# Fitting a minibinder around a tyrosine on an anti-sigma factor

A tyrosine sits in the middle of a helical surface, with leucines and charged side chains around it. It belongs to our target, an anti-sigma regulatory factor (a Ser/Thr protein kinase) from Peptococcus.

The target sequence: MTAMQLYDIQDISPCIQRVMAAPQLAHACPERLNDLKLCLYELLGNALLHTTGKVILTCRFEADSVRISVRQTGAWQGEAIDGCAHCLEAGLTDENGRGLYLVRCLSDEFQYLKGSQDMRIRIQLV

The starting design, a 91-residue minibinder: NEPEELREEWINLKYESQELAFTLIASGGFENKEEEIKKLKETLEELKKENEGENEIIAEVKEYAILFVERLIEIVEKELEEEEEEEEEER

Co-folded model of the target and the binder:
């Protein structure tokens, strides 16, 4: 399990590069690696735009998948998020919903834990 | 660039590219999907040409935007191919 902290948008690329360099990904399907990169960029960007604190990225590599957690540690600066309510319906009129829609389409599991401000996904790699 | 200006430019590029891509999915109409895909591919080619010499953060978000739109196009193209195969059996 790998944990990384981000404070602003310039931190996104180094964090993604570290995740994508993990040896656990060496046998993953290239198309799914691209999907993972897209999901990471969107989740991290969304979190950094809407928090006053740091963002914590946690990665857990499983045999055939990766689990990603993006947790916000500061006060939320945007509209309230409640599970998937912010995904498709709100996203058509909300600057964040469009990216989260793609994340939901690309991930095999998608969950928002409101109490801990934690967005979680699982991406099947093989 | 000033940090706030850079962040604002990053935001604009990200959301503008996503809004363009979402025309194909979120508006509910699937008429003219082939024409809209063609327009998106032309826009992507223009974005690829503009990437040299950019600020590192701006170049990064443009690359992400290109990947985002390309992946969305793949999803829509696959859906269109499946519909054509189901409805047009033979000529």
């Amino acid at each position: 399990m790998t944990a990384m902290q981000l404070y602003d948008i310039q931190d996104i690329s180094p964090c993604i590069q570290r995740v994508m360099a993990a040896p656990q990904l060496a046998h993953a399907c290239p198309e799914r690696l691209n999907d993972l990169k897209l999901c990471l960029y969107e989740l991290l960007g969304n979190a950094l735009l809407h928090t006053t604190g740091k963002v914590i990225l946690t990665c857990r590599f499983e045999a055939d998948s990766v689990r990603i957690s993006v947790r916000q540690t500061g006060a939320w600066q945007g509209e309230a998020i409640d599970g998937c309510a912010h995904c498709l319906e709100a996203g058509l009129t909300d600057e964040n919903g469009r990216g989260l829609y793609l994340v939901r389409c690309l991930s095999d599991e998608f969950q928002y834990l409101k109490g801990s401000q934690d967005m979680r996904i699982r991406i099947q790699l093989v | 660039n000033e940090p706030e200006e850079l962040r604002e430019e990053w935001i604009n590029l990200k959301y503008e590219s996503q809004e363009l891509a979402f025309t194909l999915i979120a508006s509910g109409g699937f008429e003219n999907k082939e024409e809209e895909i063609k327009k998106l591919k032309e826009t992507l080619e223009e974005l690829k040409k503009e990437n040299e010499g950019e600020n590192e953060i701006i170049a990064e978000v443009k690359e992400y935007a290109i990947l985002f739109v390309e992946r969305l196009i793949e999803i829509v193209e696959k859906e269109l191919e499946e519909e054509e195969e189901e409805e047009e059996e033979e000529r």

The binder lays helices 1 and 3 across that tyrosine, Tyr41. Each round mutates the running best and is compared with it. Every structure and outcome here is a computer prediction, with nothing measured in the lab.

## Helix 3 and the leucine patch

The binder's Tyr64 rests on the target's Tyr41, and Phe68 on Gly99 and Leu102. Its Arg71 lies against Leu38 and Leu106, near Arg32, and forms a salt bridge with Asp35. What does Y64I/F68N/R71L do to predicted affinity? It lowers it sharply, leaving no reliable pose. Removing both rings and the salt bridge is probably too much, though the blame can't be divided.

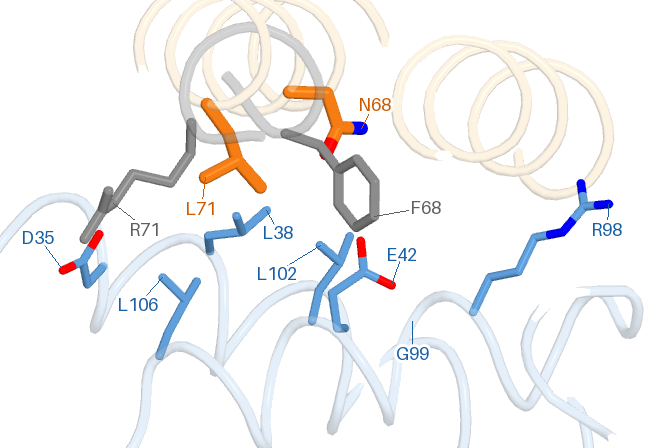
R71L and F68N near the target's Asp35, Leu38 and Leu102, with old side chains gray, new ones orange and target residues blue. In every panel, a dashed line is a polar contact in that particular model; a bond that most other predictions lack is treated as absent in the text.

Is F68V alone, shrinking the side chain on the target's Gly99 and Leu102, likely to gain or lose affinity? Likely to lose it. Valine keeps Leu102 and meets Tyr41, but leaves Gly99. A short, branched side chain probably fills this space less well than a ring.

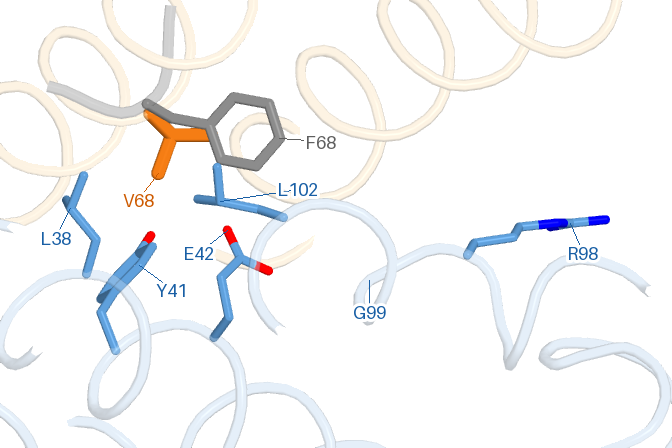
F68V among the target's Tyr41, Gly99 and Leu102.

The binder's Leu67 touches the target's Leu38. What is L67M likely to do to binding? Likely enhance it, and this becomes the running best. Methionine touches the same leucine, while the binder's Phe22 and Ala26 pick up the target's Leu88. The flexible side chain may let the whole binder settle more comfortably.

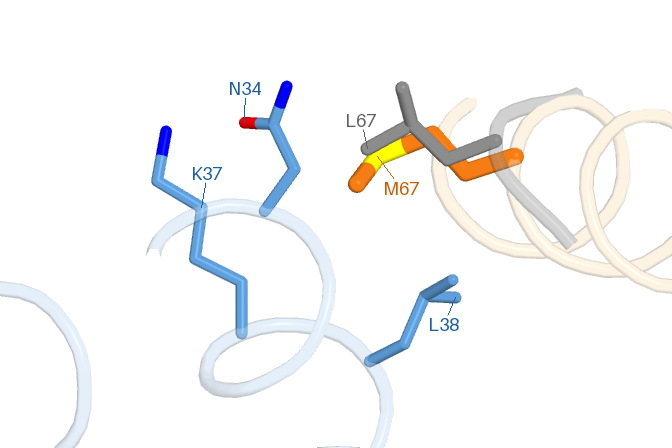
L67M beside the target's Asn34, Lys37 and Leu38.

## The polar rim and the edge of helix 1

The binder's Ser17 has no lasting contact with the target. Does S17R make a better, worse or equivalent binder? Worse, by prediction. Arginine forms a salt bridge with the target's Glu42, but the binder's Gln18 loses its hydrogen bond there, and Trp10 loses its bond to Tyr41. The newcomer may be crowding a glutamate that already has partners.

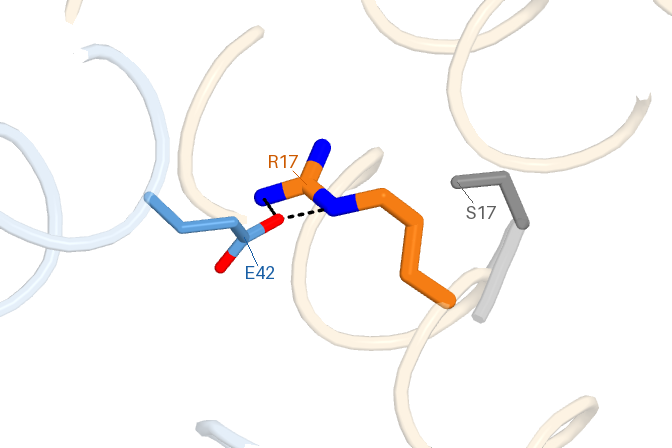
S17R next to the target's Glu42.

The binder's Glu60 hydrogen-bonds to the target's Ser13 and leans on Tyr41. How does E60H change predicted affinity? It lowers it. Histidine keeps the hydrogen bond but leaves Tyr41, and the binder's Ile57 slips off Ile9. The stiffer ring may fit this rim less comfortably.

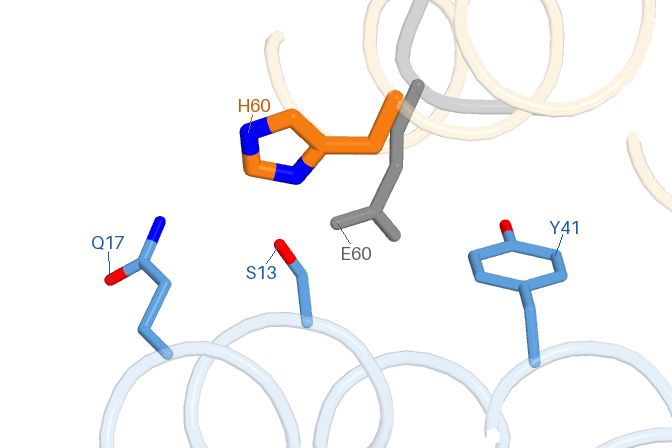
E60H with the target's Ser13, Gln17 and Tyr41.

The binder's Leu24 stays clear of the target. Should we expect L24A to gain or lose affinity? Likely neither, and the running best stays. Alanine makes no contact either, although the binder's Phe22 shifts from the target's Leu88 and Gly91 to Leu92.

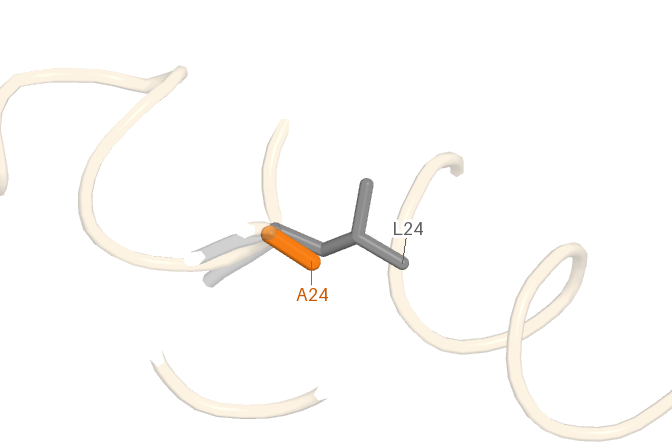
L24A, with no target residue close enough to draw.

## Around Tyr41 and Glu42

The binder's Gln18 hydrogen-bonds to the target's Glu42 and touches Arg98, Glu60 bonds to Ser13, and Ile75 rests on Cys105. What is Q18D/E60H/I75V likely to do to binding? Likely diminish it greatly. Aspartate puts a negative charge beside Glu42, histidine only grazes Ser13, and valine keeps Cys105. The polar changes look the likelier culprits, but this round can't separate them.

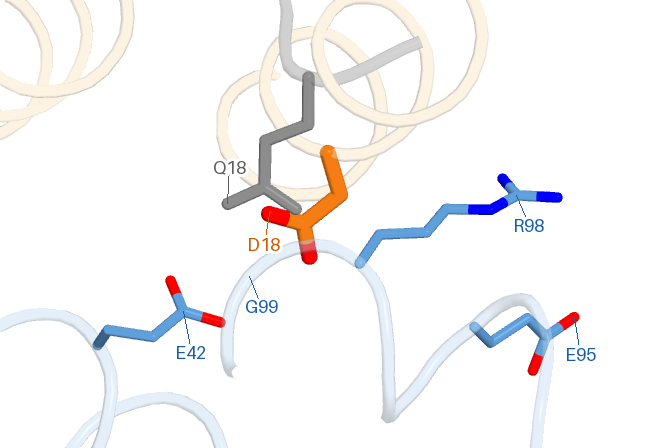
Q18D near the target's Glu42, Glu95 and Arg98.

The binder's Trp10 spans the target's Ile9, Tyr41, Gly45 and Leu49, and hydrogen-bonds to Tyr41. Is W10V better, worse or equivalent? It is predicted to be far worse. Valine reaches only Ile9. Glycine has no side chain, so the helix surface at Gly45 leaves room that a broad indole can probably fill and valine cannot.

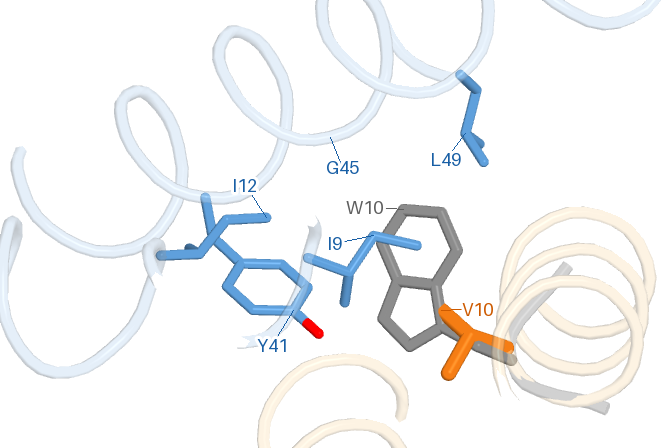
W10V against the target's Ile9, Tyr41, Gly45 and Leu49.

What does Q18D by itself do to predicted affinity, replacing the amide that meets the target's Glu42 and Arg98? It lowers it, though less than the triple mutation did. Glutamine can donate a hydrogen bond to a carboxylate, whereas aspartate loses that bond and probably repels Glu42.

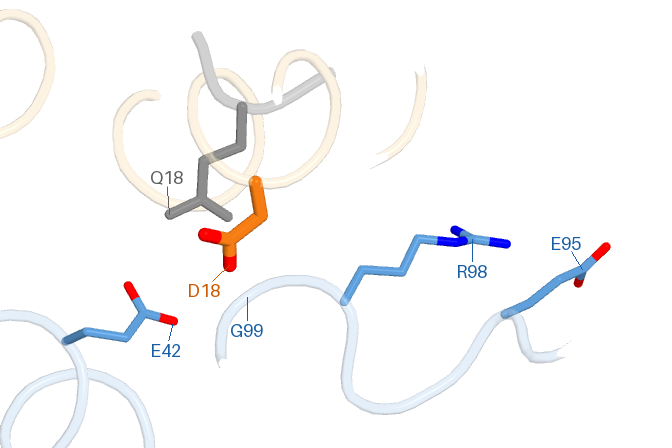
Q18D with the target's Glu42, Arg98 and Gly99.

In the running best, Tyr64 lies against the target's Lys37 and Tyr41. Is Y64M likely to gain or lose affinity? Likely to lose it. Methionine keeps both neighbors and adds Leu38, but the binder's Trp10 loses its hydrogen bond to Tyr41. A flat ring may support the target's tyrosine better than a flexible chain does.

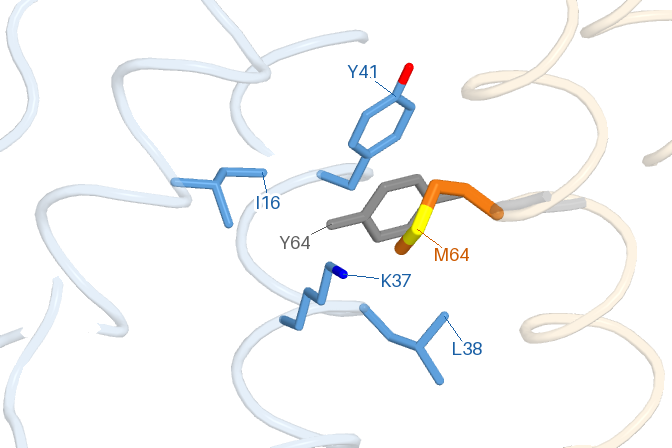
Y64M among the target's Lys37, Leu38 and Tyr41.

## The Arg98 side and the central helix

The binder's Phe22 nestles among the target's Leu88, Gly91, Arg98 and Tyr101. What is F22Y likely to do to binding? Likely weaken it. Tyrosine retains only Arg98, and the binder's Ala26 loses Leu88. The added hydroxyl may make the ring too long for this spot.

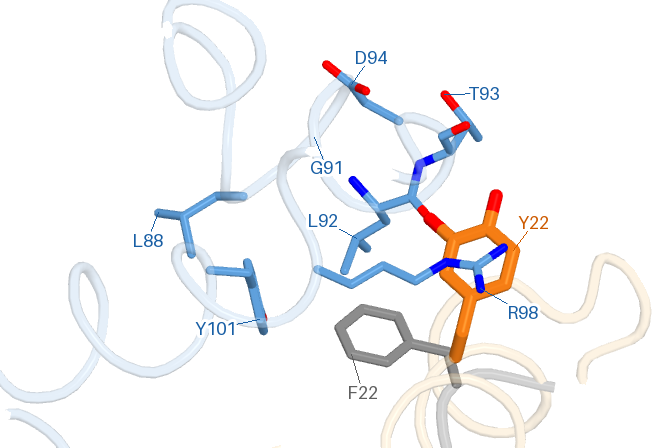
F22Y near the target's Leu88, Gly91, Arg98 and Tyr101.

Y64D replaces the ring on the target's Lys37 and Tyr41 with a carboxylate. Better, worse or equivalent? Far worse in the prediction, with no dependable pose. Aspartate might have paired with Lys37, but it is probably too short and polar to cover Tyr41.

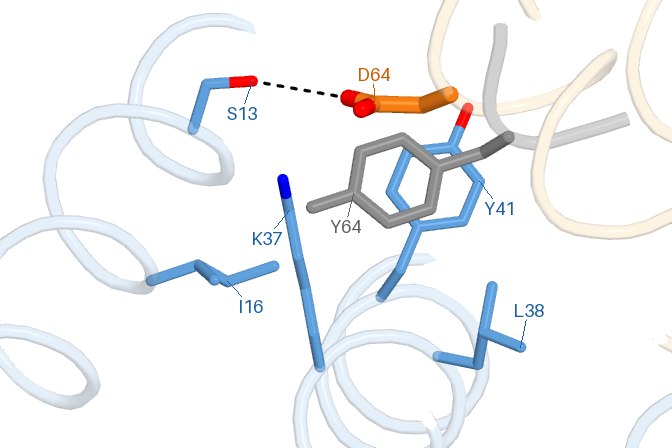
Y64D with the target's Lys37, Leu38 and Tyr41.

## Leu49 and the neighboring loop

The binder's Ile11 touches the target's Leu49. What does I11T do to predicted affinity? It leaves it about unchanged, and isoleucine stays. Threonine is also branched and still reaches Leu49, which suggests that this contact tolerates a smaller, more polar partner.

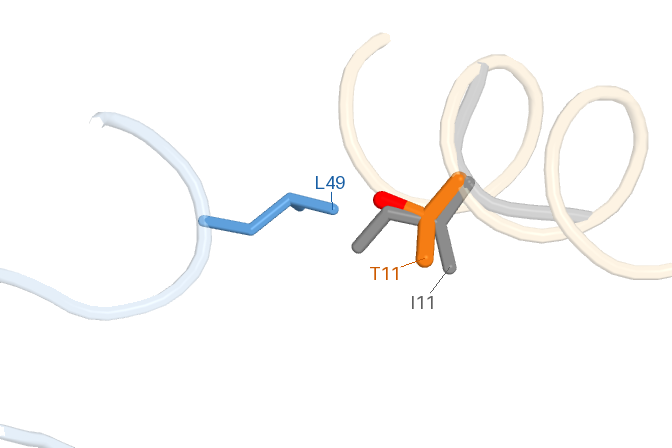
I11T beside the target's Leu49.

The binder's Tyr15 rests on the target's Leu49 and Glu95 and hydrogen-bonds to Asn96. Would Y15E be expected to gain or lose affinity? To lose it. Those contacts go, and glutamate sits close to Glu95. As at position 18, like charges probably contribute.

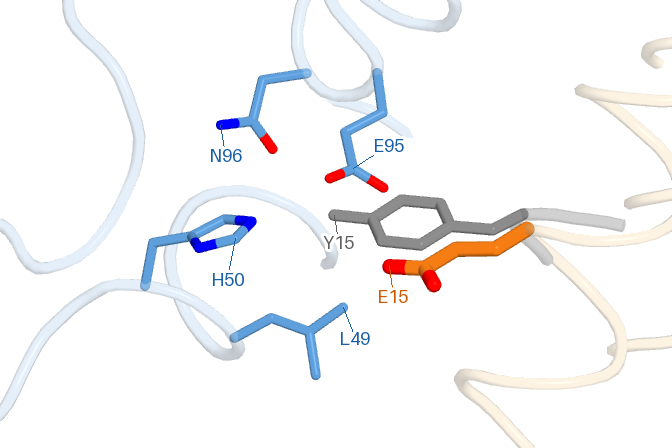
Y15E near the target's Leu49, Glu95 and Asn96.

## Across both helices

The binder's Ala21 makes no regular contact, Phe22 sits among the target's Leu88, Gly91, Arg98 and Tyr101, and Val61 touches Tyr41. What is A21G/F22N/V61A likely to do to binding? Likely enhance it, and all three mutations join the running best.

Gly21 stays out of contact, Asn22 brushes the target's Asn96 and Gly97, and Ala61 only skims Tyr41. Elsewhere, the binder's Lys14 gains Gly45, Ile25 gains Tyr101 and Arg71 gains Leu102, while Tyr15 lets go of Glu95 and Asn96. Less bulk may let the helices seat differently, but no single mutation can take the credit.

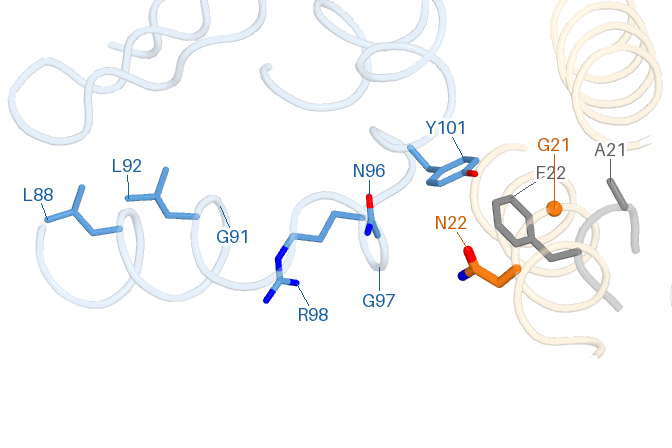
F22N and A21G near the target's Asn96, Gly97, Arg98 and Tyr101.

In this new running best, Ser17 is still free of the target, Glu60 bonds to Ser13, and Tyr64 lies on Lys37 and Tyr41. Is S17R/E60H/Y64M better, worse or equivalent? It is modelled as a worse binder. Arginine pairs with Glu42, histidine touches Ser13 and Tyr41 without the hydrogen bond, and methionine adds Leu38. Each was unfavorable alone, and their new contacts don't appear to compensate here.

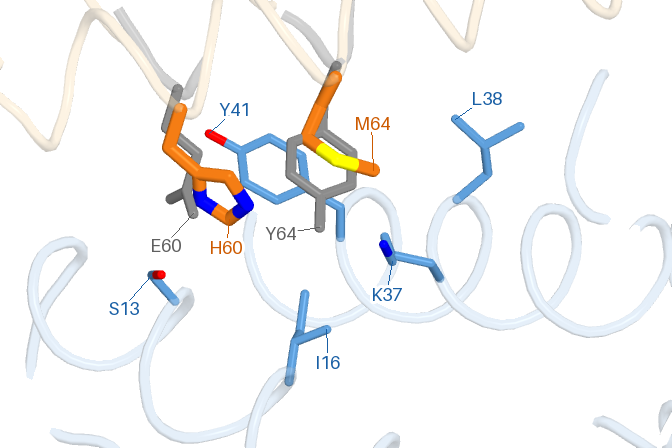
Y64M and E60H with the target's Ser13, Lys37, Leu38 and Tyr41.

The binder's Leu24 still has no steady partner on the target. What does L24A do to predicted affinity in this background? It lowers it, although it was neutral earlier. Alanine makes no contact either, so the interface doesn't explain the result. One guess is that helix 1 depends more on leucine with a glycine at position 21.

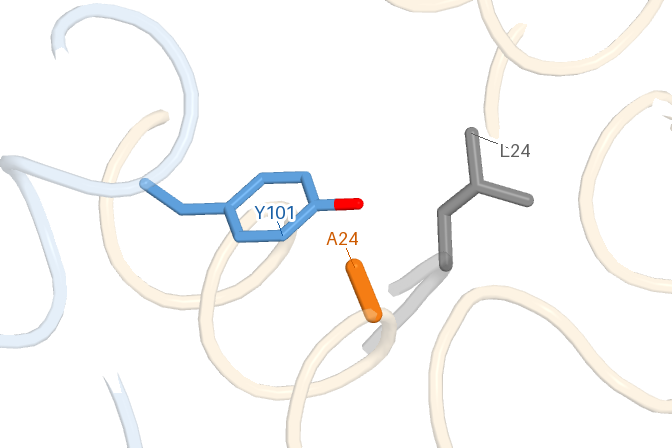
L24A near the target's Tyr101, with the old binder laid onto the new pose.

## What the target wants

The best design overall carries A21G/F22N/V61A/L67M. It is predicted to bind far better than the start, with a confidently modelled interface.

Its sequence: NEPEELREEWINLKYESQELGNTLIASGGFENKEEEIKKLKETLEELKKENEGENEIIAEAKEYAIMFVERLIEIVEKELEEEEEEEEEER

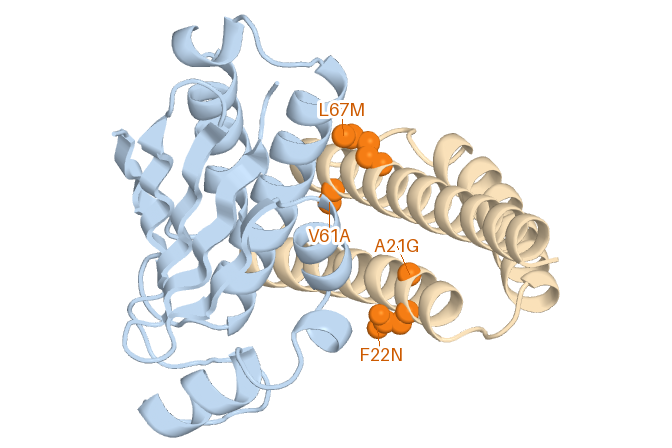
The final complex, with the target pale blue, the binder pale orange and side chains that differ from the start as orange spheres.

The predictions favor an aromatic core: binder Trp10 over the target's Ile9, Gly45 and Leu49 with a hydrogen bond to Tyr41, Tyr64 against Lys37 and Tyr41, and Phe68 on Leu102. Beside them, methionine at 67 is preferred to leucine against the target's Leu38.

At the rim, the favored design keeps salt bridges from binder Arg7 to Asp8, Lys14 to Glu42 and Arg71 to Asp35, though none was tested alone. Glutamate beats histidine at 60, opposite the target's Ser13. Position 11 tolerates threonine, and smaller residues at 21, 22 and 61 are favored as a set.

The predictions argue against shrinking the core rings, putting acids at binder positions 15, 18 or 64, or adding arginine at 17 or tyrosine at 22. They also favor keeping Leu24, even though it makes no steady contact with the target.